# Editing a minibinder against a STAS/SEC14 domain protein

The target, a STAS/SEC14 domain-containing protein from Marinicauda (possibly a single domain of it): MDDLVLERSELGELNVFCVKLIGTNRYKESRANAEKLCDRLVRENRAGLLMDYTQCTLDHTTEQFAEIVTLFSARVPKSCVIAYVFAPENMMHALLMTKRLHQAGFTAGAFPVFEKAEEFLEERLS

The starting design, an 83-residue minibinder: DEIEEARERLYSIFTKLIDEGIDLDELLDKFDDKFFEQVQRVINYLKYKRNGNDDYEYLEDDSELEEDVNSIEEAIEEYLANQ

Predicted starting complex, target first:
Amino acid sequence: MDDLVLERSELGELNVFCVKLIGTNRYKESRANAEKLCDRLVRENRAGLLMDYTQCTLDHTTEQFAEIVTLFSARVPKSCVIAYVFAPENMMHALLMTKRLHQAGFTAGAFPVFEKAEEFLEERLS
Amino acid sequence: DEIEEARERLYSIFTKLIDEGIDLDELLDKFDDKFFEQVQRVINYLKYKRNGNDDYEYLEDDSELEEDVNSIEEAIEEYLANQ
Repeated sequence: MDDLVLERSELGELNVFCVKLIGTNRYKESRANAEKLCDRLVRENRAGLLMDYTQCTLDHTTEQFAEIVTLFSARVPKSCVIAYVFAPENMMHALLMTKRLHQAGFTAGAFPVFEKAEEFLEERLS
Repeated sequence: DEIEEARERLYSIFTKLIDEGIDLDELLDKFDDKFFEQVQRVINYLKYKRNGNDDYEYLEDDSELEEDVNSIEEAIEEYLANQ
């Protein structure tokens, strides 16, 4: 059964890659997608990443989140600005993820609405 | 169901934060390591119960969930009261 759909787009003037996750994001899928995402950010020389989790259930242990952050830290330039959009049911994950990305040296933020994430990226990248 | 009740309480308190126009960077500054450890335990507990499997060390006592959820709610209520 295919529980997860990825919708890809971009904020073209800012050179930001956008991904909206719809459904349940399990660790195996998340790890595989994170590897592909890291490769894409580097290959396309993206200045930023926007991850939209507003329609996504995150199904990870906190150790599994830390592994994802370690992967990003190893592969993605620290100059890449990262923004999350969250819904109430995954705000705990957004808080934890943002905290860990800051500890890894990234500029990162999490927002309850897409427009705030876009403003954050504009402020940091323009 | 105590799992669903916990989800509903957390949904409610985090929705309240969002409705108040939160600044997530401020929250990261205000909340201490105890808060984030409780958040981590709750995340893992809810995942463990959802999947019924081996990914997280056993939480032996449902009162730990209740204690963590209460503490998270209290910390958020105190934050909101001081705005």

The site centered on a target helix that displayed the nonpolar M91, M92, L95 and L96, followed by the basic K99 and R100. Target F86, P88 and P112 lay on one flank, and a polar stretch from D59 to T62 on the other. Binder helix 1 covered the area around target P88 and M91, helix 2 lay against L95, and helix 3 crossed M92 toward the polar stretch.

All structures and outcomes were computed, not measured by experiment. Each variant was made from the best design so far, the incumbent, and compared with it.

## Y11A, L17N and I18V

In binder helix 1, Y11 had rested on target P88 and E89, L17 on target M91, and I18 on target F86, P88, M91 and P112. Taken together, the three edits appeared to strongly disfavor predicted binding, and they were dropped.

The variant could not be placed reliably on the target. Shrinking three side chains and making one polar probably removed too much nonpolar cover, though no single edit could be blamed.

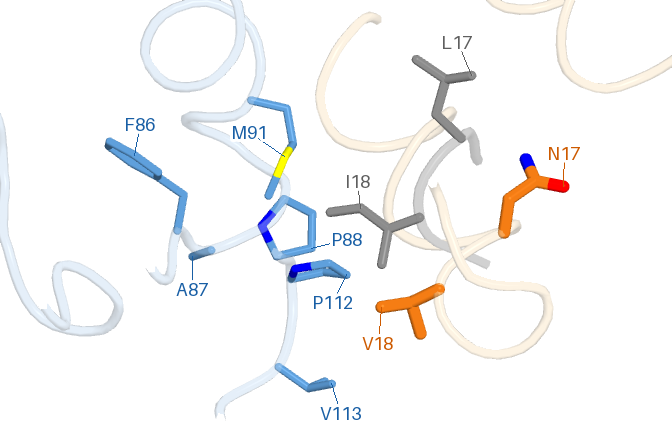
I18V and L17N near target F86, P88, M91 and P112, with old side chains gray, new ones orange and target residues blue. In every panel, a dashed line is a polar contact in that particular model; the text goes by what most predictions agree on, which may be fewer bonds.

## V42L

Binder V42, in helix 3, had leaned on target M92. The V42L edit compromised predicted affinity and was discarded.

The leucine found no lasting contact, and the binder shifted. Among other changes, its L10 left target M92 while its F36 reached that residue. The longer side chain may have fitted poorly in the original arrangement.

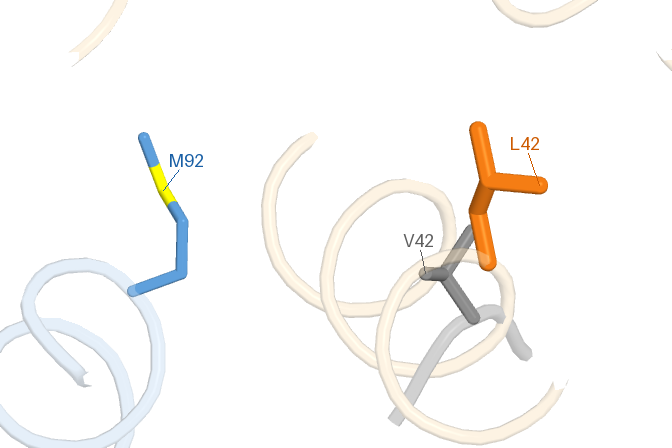
V42L beside target M92.

## L28V, Q40V and R41N

Binder L28, in helix 2, had touched target L95, T98 and K99. In helix 3, Q40 had met target T62 and L96 and hydrogen-bonded to R100, while binder R41 had no consistent partner. Relative to the incumbent, these edits were predicted to favor complex formation, and all three were carried forward.

The binder shifted, setting V40 against target T62, M92, H93 and L96, while binder N41 only grazed T62. V28 kept target L95 and K99, and the backbones of binder V28 and F31 hydrogen-bonded to K99. Valine plausibly suited the largely nonpolar surroundings of position 40, but its contribution was not isolated.

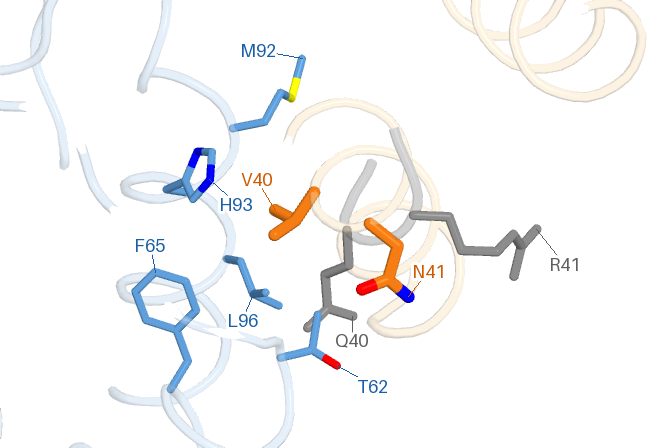
Q40V and R41N near target T62, M92, H93 and L96, with the old binder laid onto the new pose.

## V39A

Binder V39, in helix 3, had contacted target M92. The V39A variant was predicted to associate more readily than the incumbent, and replaced it.

Alanine still touched target M92, and binder F14 regained a contact with target M91 lost in the preceding shift. A smaller side chain probably let the helices settle more closely around these methionines.

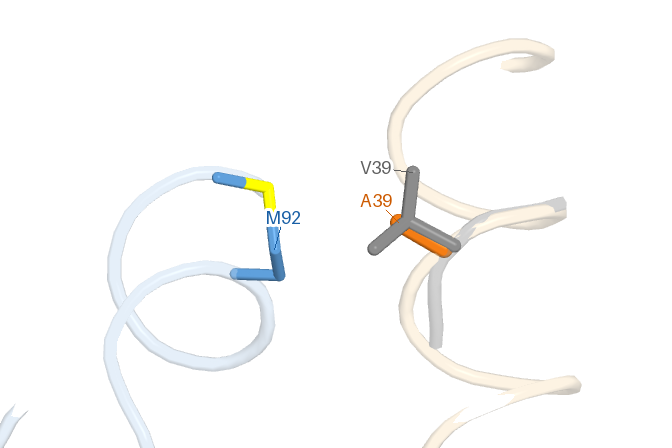
V39A beside target M92.

## E37K, K47E and Y48E

In the incumbent's helix 3, E37 had touched target T62 and L96 and formed a salt bridge with R100. Binder K47 had met target T57, E89 and the L58 backbone, and binder Y48 had brushed target D59. The variant was predicted to bind about as well as the incumbent and was not kept.

Binder K37 paired with target E63 instead, and binder E47 kept only faint contacts. E48 bridged to target R26 but lay near the like charge of target D59. Gains and losses may have canceled.

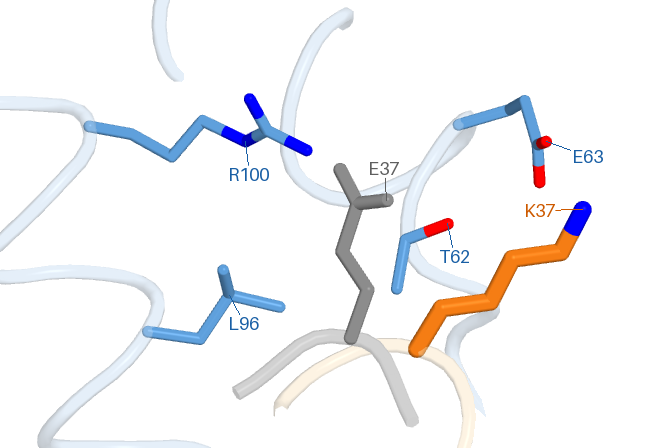
E37K among target T62, E63, L96 and R100.

## I76L

Binder I76, in helix 4, had made no sustained target contact. Taken on its own, I76L appeared binding-neutral in the prediction, and isoleucine stayed.

Leucine just reached target M92, and binder L27 picked up target L95. The position was probably too peripheral for so mild an exchange to matter.

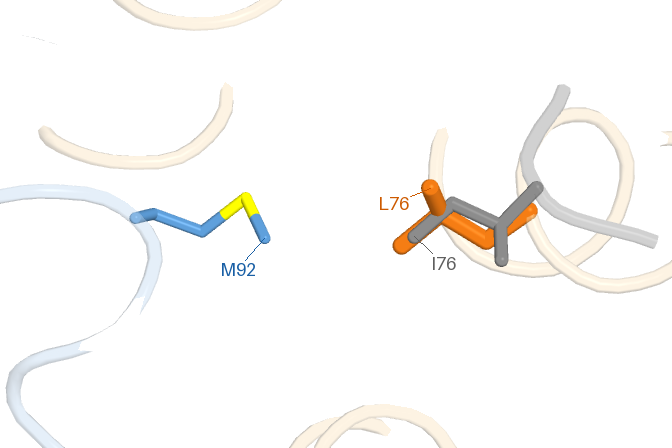
I76L near target M92.

## V28M and N41L

Binder V28 had lain against target L95 and K99, while binder N41 had skimmed target T62. The two edits left predicted affinity about the same and were set aside.

Methionine reached target T98 and preserved the backbone hydrogen bond to K99, whereas binder L41 had no regular partner. Position 28 seemed to have room for a longer side chain without needing one.

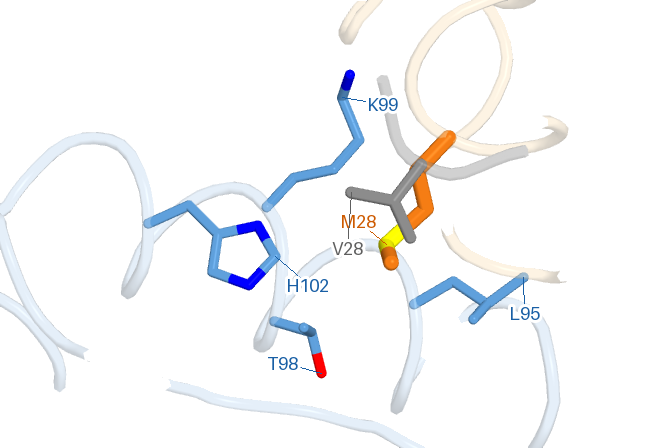
V28M near target L95, T98, K99 and H102.

## V28F, V40L and N41D

These edits again replaced binder V28, by target L95 and K99, and binder N41, at the interface rim. They also enlarged V40, which had sat among target T62, M92, H93 and L96. Modelled complex formation seemed essentially unaffected, so the incumbent remained.

Binder F28 extended to target T98 and H102, but the backbone hydrogen bonds to K99 disappeared. Binder L40 gained target F65 while losing M92 and L96, and binder D41 held no contact. The larger side chains apparently traded one set of interactions for another.

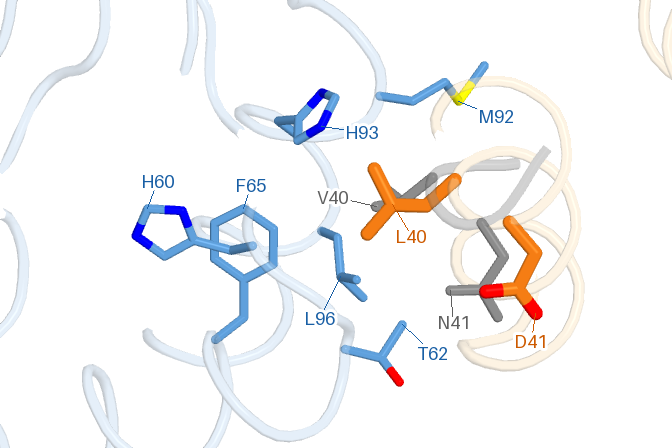
V40L and N41D near target T62, F65, M92, H93 and L96.

## F35M

Binder F35, in helix 3, had made only glancing contact with target M92. The F35M variant was predicted to associate less readily than the incumbent and was dropped.

Methionine made no steady contact, a change too small to explain the result. The ring may have helped to brace the binder's own helices.

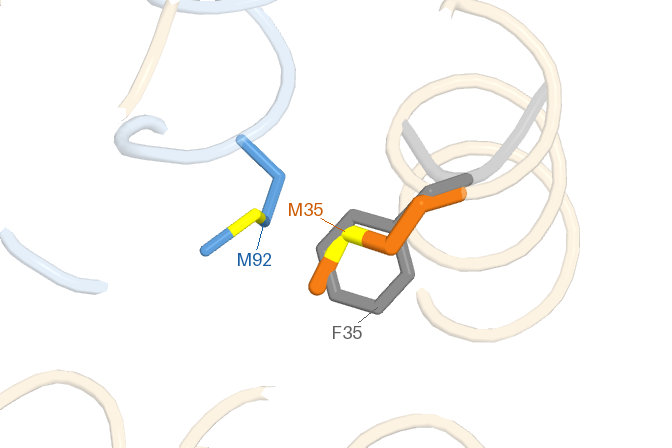
F35M near target M92.

## F14L and E37L

Binder F14, in helix 1, had covered target M91 and M92. Binder E37 had lain on target T62 and L96 while pairing with R100. Versus the incumbent, the variant was predicted to bind worse, and neither edit was retained.

Both leucines kept the packing partners of the old residues, but the salt bridge vanished. Its loss, without the substitute pairing that lysine had found earlier, was one plausible cause. The smaller side chain at position 14 was another.

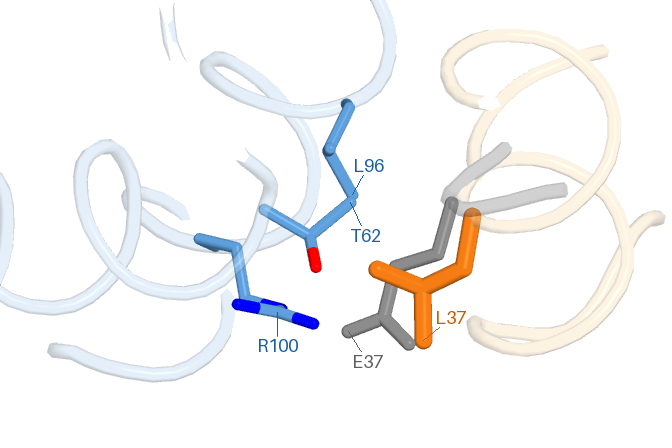
E37L beside target T62, L96 and R100.

## L24M and D25Q

In binder helix 2, L24 had touched target F86, M91 and L95, and D25 had hovered near target H102, A108 and G109. Taken together, the edits appeared to favor predicted binding, and the variant became the incumbent.

M24 kept the same partners, while Q25 hydrogen-bonded to the backbone of target A110. Binder Y11 and L27 also engaged target P88 and L95, respectively. Glutamine is longer than aspartate and can donate a hydrogen bond, which may have helped, as may the flexibility of methionine.

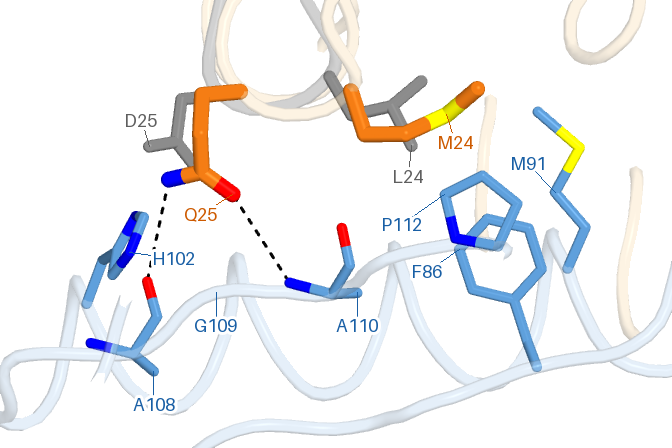
L24M and D25Q near target F86, M91, H102 and A110.

## N44R

Binder N44, in helix 3, had hydrogen-bonded to target H93 and the backbone of target H60. The N44R edit spared predicted affinity without raising it and was not adopted.

Arginine kept the backbone bond, lay along target H60 and T61, and formed a salt bridge with D59, but gave up H93. An exposed ion pair competes with water and was perhaps worth no more than the lost bond.

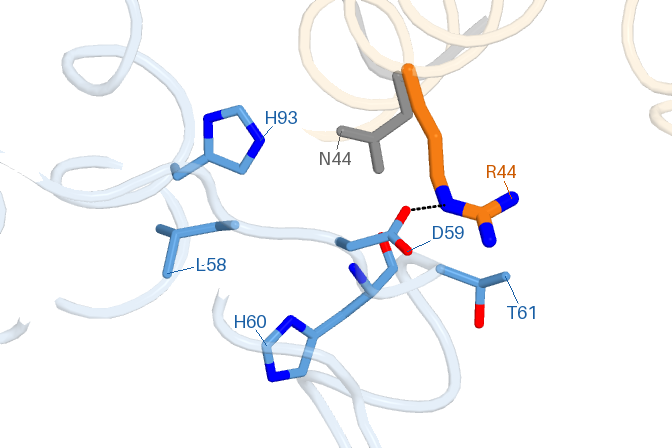
N44R near target D59, H60, T61 and H93.

## N44R and Y58K

The replacement of binder N44, the partner of target H60 and H93, was combined with an edit at binder Y58, a loop residue without stable target contact. Relative to the incumbent, the pair was predicted to leave complex formation unaffected, and it was not kept.

R44 again paired with target D59 and touched T61, this time without the H60 bond. Binder K58 remained unengaged, which probably explained why it added nothing evident.

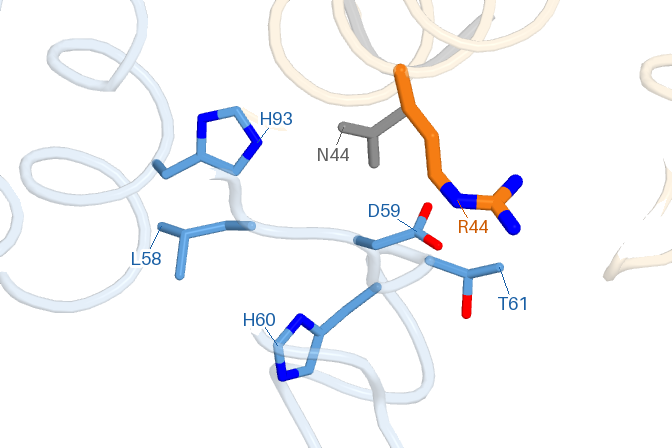
N44R in the variant with Y58K, near target D59, H60, T61 and H93.

## L27I and N44R

Binder L27, in helix 2, had rested on target L95, and binder N44 had bonded to target H60 and H93. The variant was expected to associate about as readily as the incumbent, which stayed in place.

Isoleucine kept target L95, and arginine once more bridged to target D59. Binder M24 gained target A110 as binder V28 lost target T98, suggesting another even exchange.

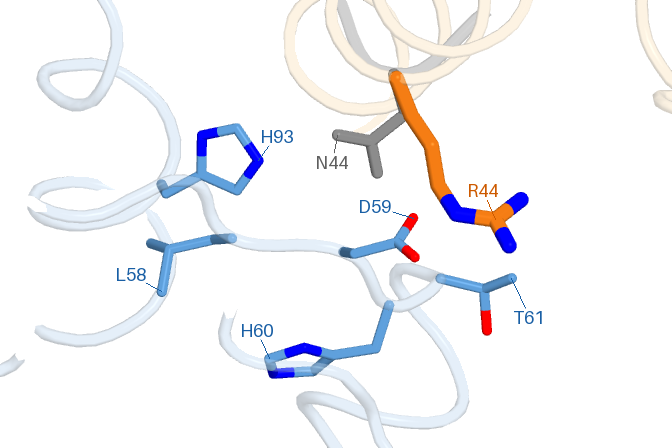
N44R in the variant with L27I, near target D59, H60, T61 and H93.

## L27I and Y48K

Binder L27 had contacted target L95, while Y48, in helix 3, had scarcely reached target D59. The variant was predicted to bind about as well as the incumbent and was set aside.

I27 held on to target L95, but binder K48 found no persistent partner. Placing a positive charge in the vicinity of target D59 was apparently insufficient to form a salt bridge.

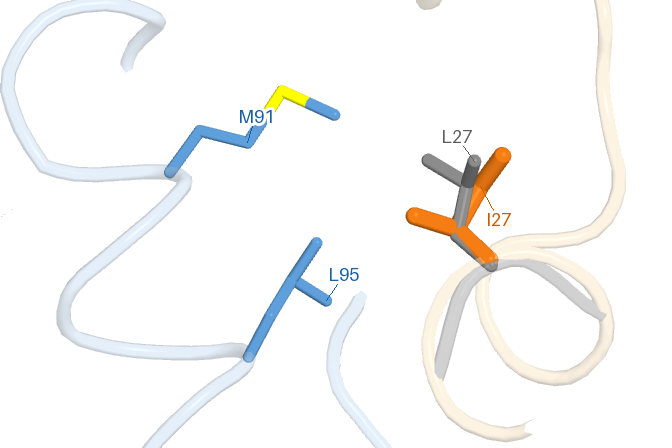
L27I beside target M91 and L95.

## K47R

Binder K47, in helix 3, had touched target T57 and hydrogen-bonded to the backbone of target L58. Taken on its own, K47R was computed to be binding-neutral, and lysine was retained.

Arginine kept target T57 and exchanged the backbone bond for a salt bridge with D59, presumably of similar worth.

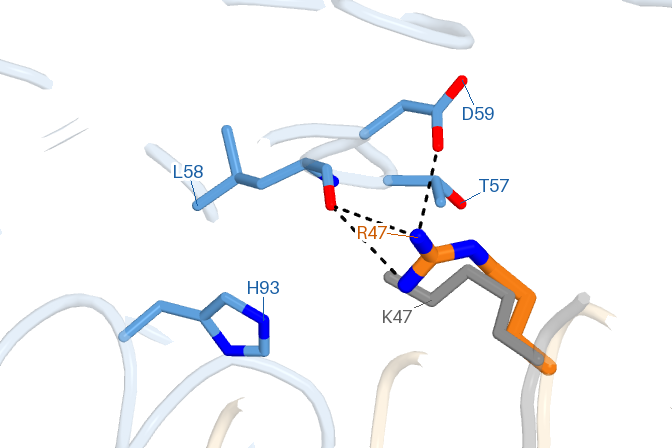
K47R near target T57, L58, D59 and H93.

## The final design

The best design carried L24M, D25Q, L28V, V39A, Q40V and R41N. It was predicted to bind far better than the starting design, and its interface was modelled with confidence.

Its sequence: DEIEEARERLYSIFTKLIDEGIDMQELVDKFDDKFFEQAVNVINYLKYKRNGNDDYEYLEDDSELEEDVNSIEEAIEEYLANQ

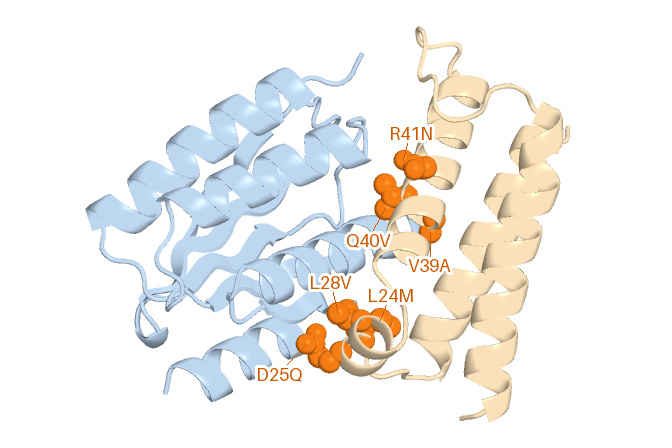
The whole final complex, with the target pale blue, the binder pale orange and side chains that differ from the start as orange spheres.

## What the target wanted from a binder

The predictions favored close nonpolar cover of the target's central helix and its flank. Binder Y11, F14, L17 and I18 covered the patch around target P88 and M91, while binder M24, L27, V28 and F36 surrounded target L95. Against target M92, binder I43 was joined by two compact residues, alanine at 39 and valine at 40. Only the alanine was shown to help on its own.

Around this core, the favored design placed polar groups at specific partners: binder Q25 at the target A110 backbone, binder D33 and E37 at target R100, binder N44 at target H60 and H93, and binder K47 at the target L58 backbone. New salt bridges to target D59 brought no clear predicted gain, nor did variants with more bulk at binder positions 28 and 40.

The predictions argued against trimming binder Y11, L17 and I18 together, enlarging V42 to leucine, exchanging F35 for methionine, or replacing both F14 and E37 with leucine. Overall, they seemed to favor a close fit around the target's methionines over added bulk or charge at the rim.